# Fitting a nanobody to the helices and loops of ribonuclease VapC

This site on the bacterial ribonuclease VapC posed a problem of mixed chemistry: aromatic side chains lay among aspartates and arginines, so a binder had to cover greasy surface while accommodating nearby charges. All structures and outcomes here came from a predictive model, and real binding may differ.

Target sequence: MTVVDTNVLIDIFSDDPTWARWSTEQVIAAGNAGPVVTTPINYAELSARFDKRSDLTAWLDRLEVKLEETPPDALFRAGKAFAAYRESGGPRTSLLADFLIGAHAEVIGHAILTRDTRRFRTYFPAVRLIAPDTP

Starting nanobody: QVQLVESGGGLVQPGGSLRLSCAASGSDFILNIMGWYRQAPGEQRESVASMLRTGVTIYADSVKGRFTISRDNAKNTVALQMNSLKPEDTAVYYCHALTEKRGRFSVYWGQGTQVTVSS

Numbering runs sequentially along each chain, without an antibody scheme. Each step edited the incumbent, the best design so far, and was compared with it.

## The binding loops around the target's Phe13 and Asp15

The first step, L52I/V107P, was predicted to bind more weakly. In CDR2, Leu52 had rested on the target's Asp15, whereas isoleucine lay against Ala20. In CDR3, proline kept valine's contact with target Asp55. Either edit could have been responsible.

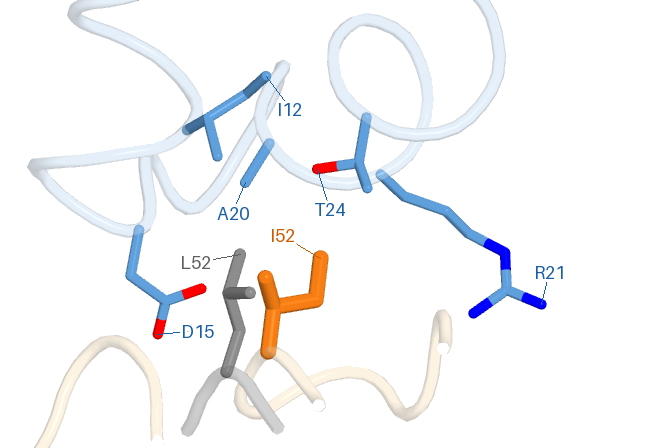
L52I near target Asp15 and Ala20, with the old side chain gray, the new one orange and target residues blue. Throughout, dashed lines are the polar contacts of just the one model drawn; the text follows the consensus of the predictions, so the two can differ.

I33P, in CDR1, sent computed binding sharply down. Proline still touched the target's Trp59, but the neighbouring binder residue Asn32 moved its hydrogen bond from the backbone of target Phe13 to that of Ile12 and left Ser14. Proline's constrained backbone probably reshaped the loop.

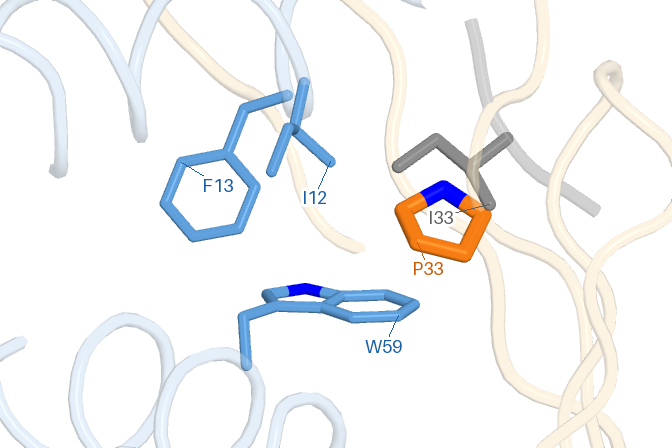
I33P with target Ile12, Phe13 and Trp59.

N32H/V107E made a much poorer predicted binder. Histidine bonded to the target backbone at Ser14 instead of Phe13, while glutamate brought a negative charge close to target Asp55. Both the shifted bond and the repulsion were plausible costs.

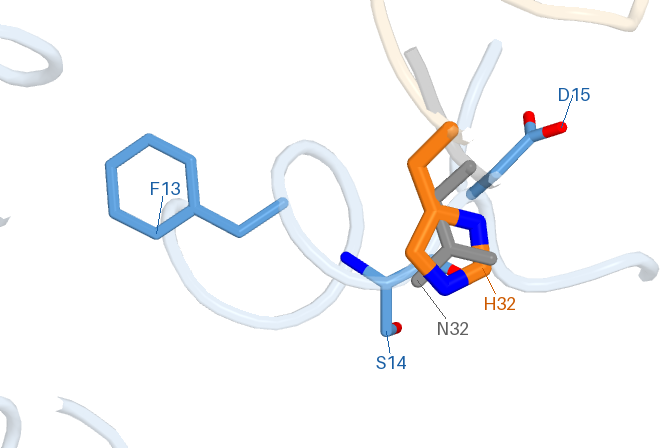
N32H with target Phe13, Ser14 and Asp15.

N32K/F105M was also expected to reduce affinity greatly. Lysine likewise traded the target's Phe13 backbone for Ser14, and gave up Asn32's packing. In CDR3, methionine retained Phe105's contacts with target Phe13, Arg49 and Phe50, but lost Ser14. A flexible chain may have replaced the ring poorly, though neither edit was tried alone.

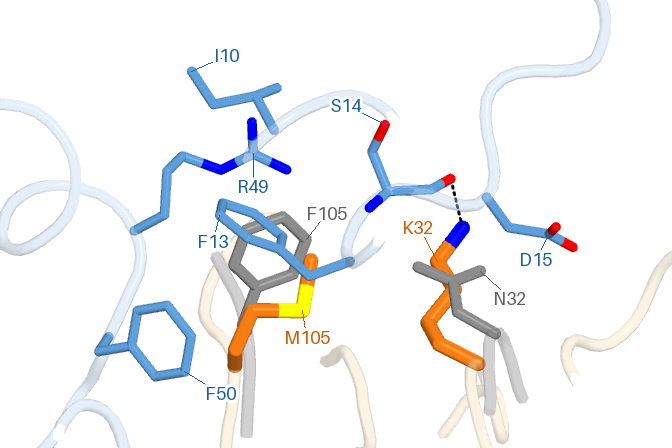
F105M and N32K with target Phe13, Ser14, Asp15, Arg49 and Phe50.

With L52G, computed binding went up, and this design became the incumbent. Glycine hardly reached the target's Asp15, where leucine had packed, and the binder's Val56 gained contact with target Ala20. Removing a greasy group from beside a carboxylate may have helped, or glycine may have let CDR2 settle closer.

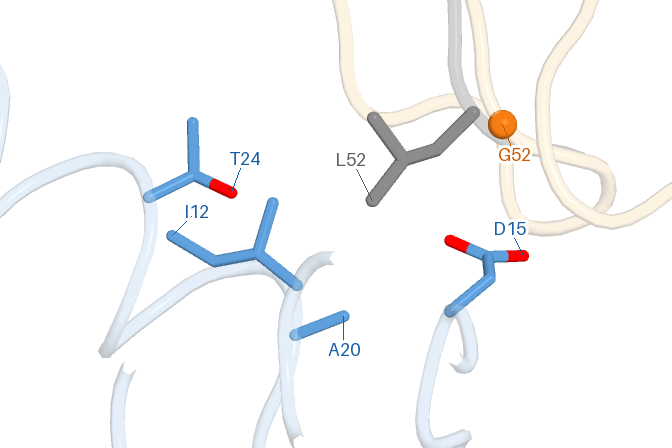
L52G with target Ile12, Asp15, Ala20 and Thr24.

## CDR2 and CDR3, from target Asp15 to Arg62

T54S/G103E/R104I was expected to enhance affinity, and all three edits were carried forward. Serine kept threonine's hydrogen bonds to target Asp15, and glutamate kept glycine's backbone bond to target Arg49. Isoleucine gave up Arg104's salt bridge to target Asp51 but packed across Arg49, Phe50 and Asp51, while the binder's Phe105 gained a backbone bond with Asp51. The salt bridge thus appeared dispensable, although no single edit could be credited.

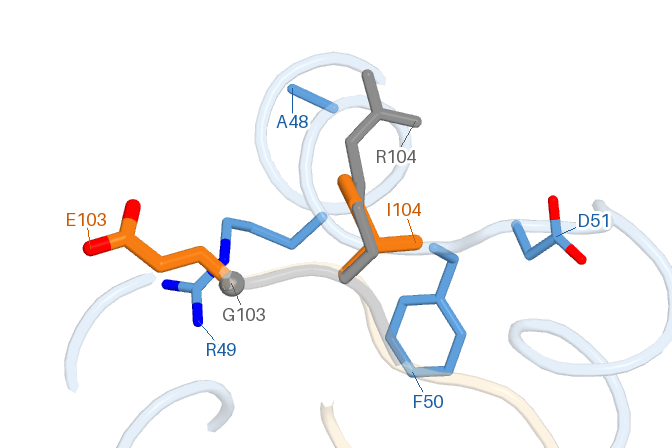
R104I and G103E with target Ala48, Arg49, Phe50 and Asp51.

S50R/G52N/I58T was far less likely to bind, by the model. Arginine reached the target's Trp59 and asparagine bonded to Asp15, but threonine lost Ile58's hold on target Thr24, and the binder's Val56 left Ala20. Refilling position 52, shortening 58 or placing a cation near target Arg62 could each have hurt.

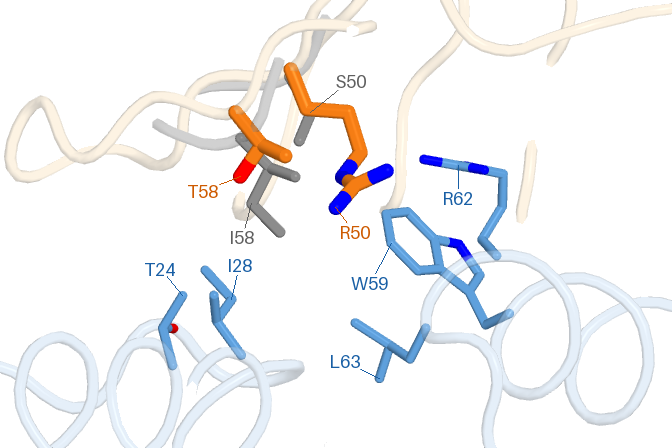
S50R and I58T with target Thr24, Ile28, Trp59, Arg62 and Leu63.

V107D alone drove computed binding steeply down. Valine had packed on target Asp55 and bonded to it through its own backbone; aspartate made no lasting contact with the target. Repulsion between acids was a likely cause, consistent with the earlier glutamate.

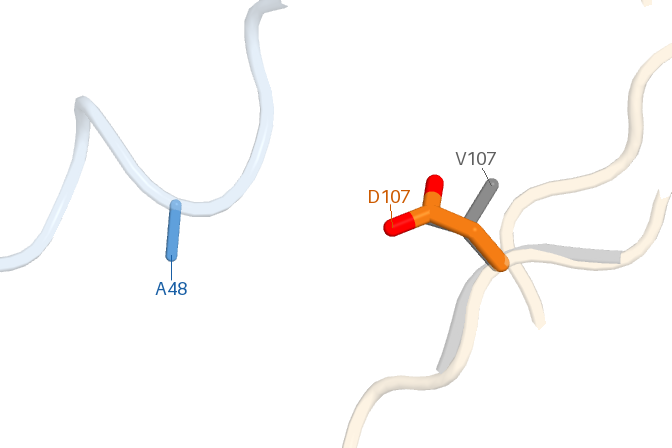
V107D with target Ala48, the old binder overlaid on the new pose.

V56F left predicted affinity essentially unchanged, so valine stayed. The ring kept the target's Ala20 and Thr24, lost Arg21, and reached Ile12 and Asp15. There seemed to be room for bulk, with little reward for it.

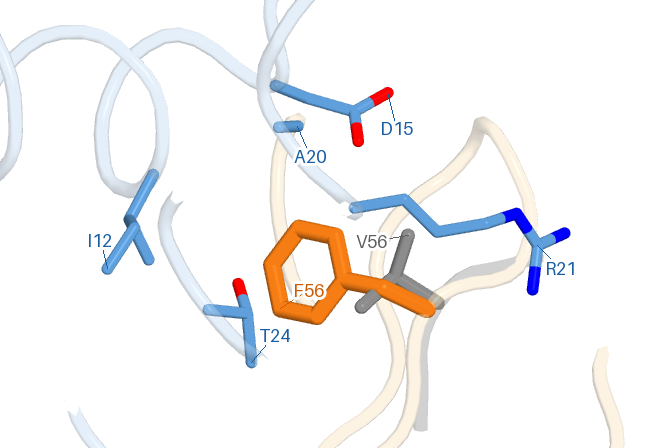
V56F with target Ile12, Asp15, Ala20, Arg21 and Thr24.

I104L gave a poorer predicted binder. Leucine touched the same target residues, Arg49, Phe50 and Asp51, so the contacts did not explain the loss. Isoleucine's branch near the backbone may have better suited an extended strand.

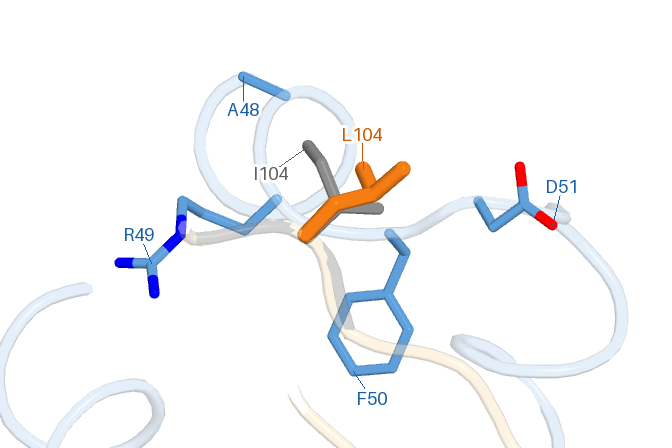
I104L with target Ala48, Arg49, Phe50 and Asp51.

S50I/E103R was predicted to bind more tightly and became the incumbent. Ser50 had only grazed target Arg62, whereas isoleucine packed on Trp59, to which the binder's His96 gained a hydrogen bond. Arg103 kept the backbone bond to target Arg49 and added packing there, despite their like charges. Covering the indole with hydrocarbon was an attractive explanation, but the edits were never separated.

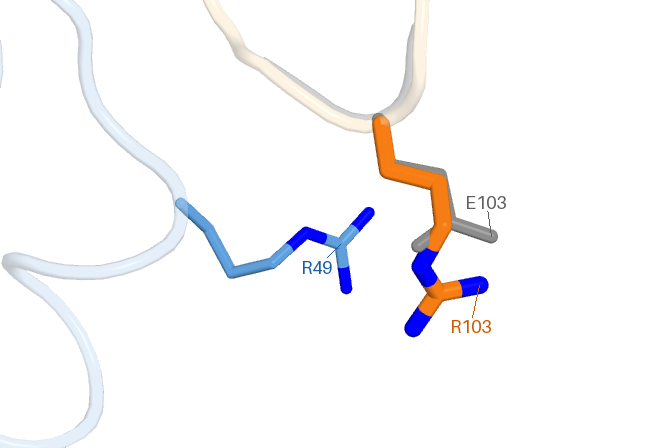
E103R with target Arg49.

## The target's helical face and flanking loops

V56Y was expected to reduce affinity. Tyrosine kept the target's Ala20 and Thr24, lost Arg21 and bonded to the Ile12 backbone; elsewhere, the binder's Phe105 lost contact with target Ile10. Since phenylalanine had been tolerated, accommodating the hydroxyl probably cost more than its bond returned.

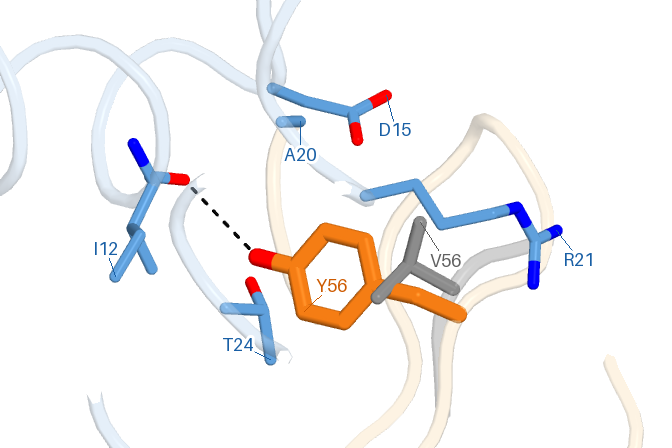
V56Y with target Ile12, Asp15, Ala20, Arg21 and Thr24.

S54R/L98V was predicted to bind much more weakly. Arginine replaced serine's hydrogen bonding with a salt bridge to target Asp15 and a bond to its backbone. Valine kept target Trp59 but fell short of Phe13, which Leu98 had also touched, and the binder's His96 lost its bond to Trp59. The salt bridge may not have offset the thinner aromatic packing.

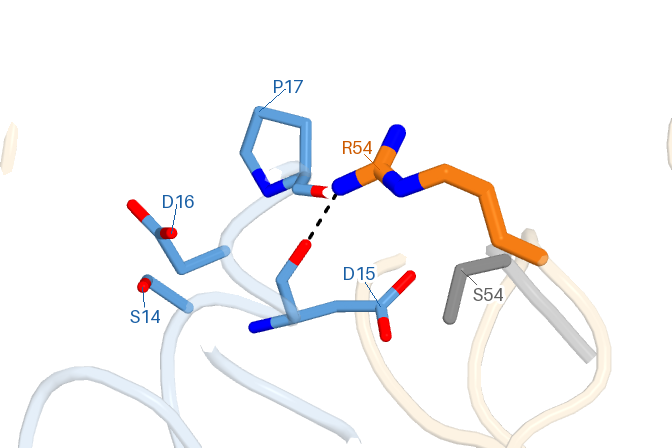
S54R with target Ser14, Asp15, Asp16 and Pro17.

H96F/I104K made binding far less likely, by the model. Phenylalanine packed on target Trp59 but could not reproduce histidine's hydrogen bond. Lysine formed a salt bridge with target Asp51 while losing Phe50, and the binder's Phe105 lost its backbone bond with Asp51. Either edit might have dominated.

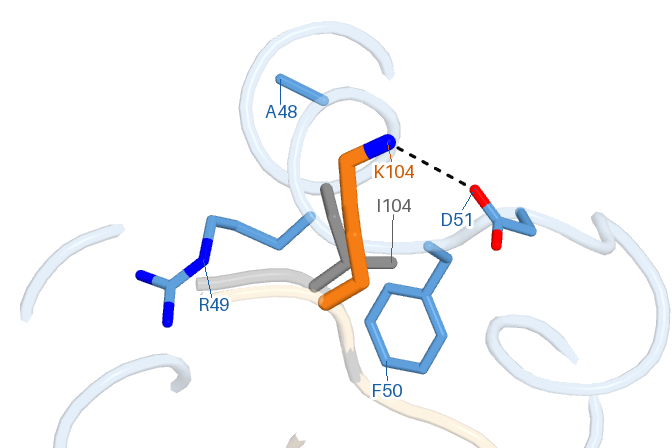
I104K with target Ala48, Arg49, Phe50 and Asp51.

Computed binding fell heavily with I33V/S54E. Valine still touched target Trp59, with less hydrocarbon to offer. Glutamate kept the backbone bond to target Asp15 but lost serine's side-chain bond, and an acid probably suited that neighbour poorly. Their shares of the loss were unresolved.

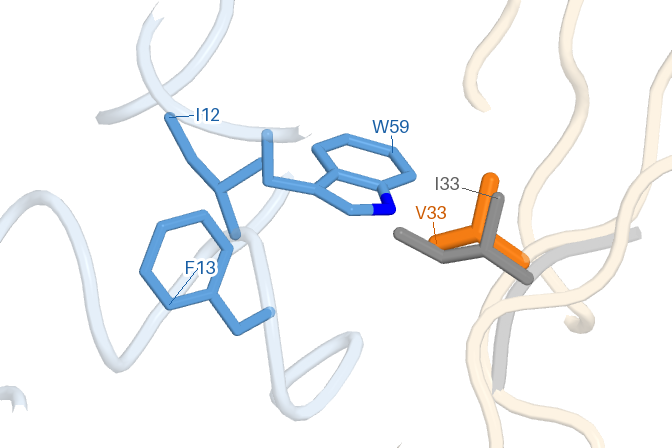
I33V with target Ile12, Phe13 and Trp59.

I104Y was a poorer predicted binder. Tyrosine kept the target's Arg49 and Asp51 but missed Phe50, while the binder's Arg103 and Phe105 lost packing on target Arg49 and Ile10, respectively. As with leucine, losing isoleucine's shape may have unsettled the strand.

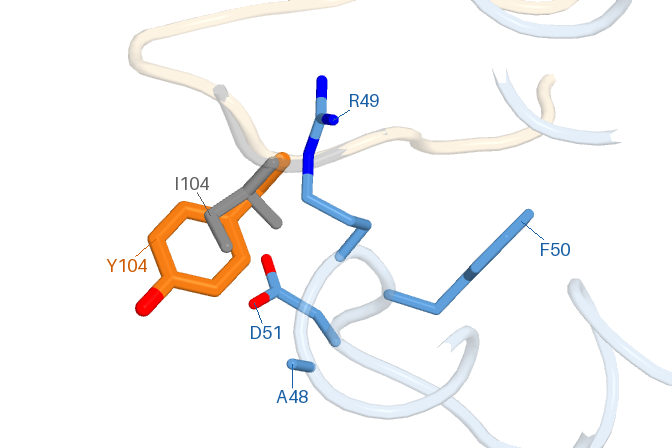
I104Y with target Ala48, Arg49, Phe50 and Asp51.

## The whole interface

The best design came from the S50I/E103R step and differed from the start by S50I/L52G/T54S/G103R/R104I. It was predicted to bind far more tightly, with a confidently modelled interface.

Final nanobody: QVQLVESGGGLVQPGGSLRLSCAASGSDFILNIMGWYRQAPGEQRESVAIMGRSGVTIYADSVKGRFTISRDNAKNTVALQMNSLKPEDTAVYYCHALTEKRRIFSVYWGQGTQVTVSS

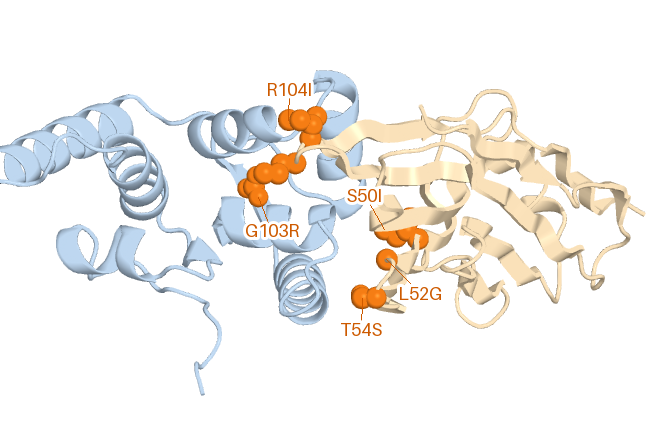
The final complex, with the target pale blue, the binder pale orange and side chains that differ from the start as orange spheres.

The predictions favored hydrocarbon over the target's aromatics: binder Ile33, Ile50 and Leu98 on Trp59, with Leu98 and Phe105 on Phe13. Binder His96 and Asn32 supplied hydrogen bonds to Trp59 and the Phe13 backbone. Along target Arg49 to Asp51, the model preferred backbone pairing through binder position 105, with isoleucine at 104. Near target Asp15, it favored glycine at binder position 52 and a small hydroxyl at 54, while nonpolar residues at 56 and 58 covered target Thr24.

Single edits argued against proline at binder position 33, tyrosine at 56, leucine or tyrosine at 104, and aspartate in place of Val107, which faced target Asp55. Combined edits, less conclusively, warned against replacing the binder's Asn32, shortening Leu98, or giving up packing to gain a salt bridge.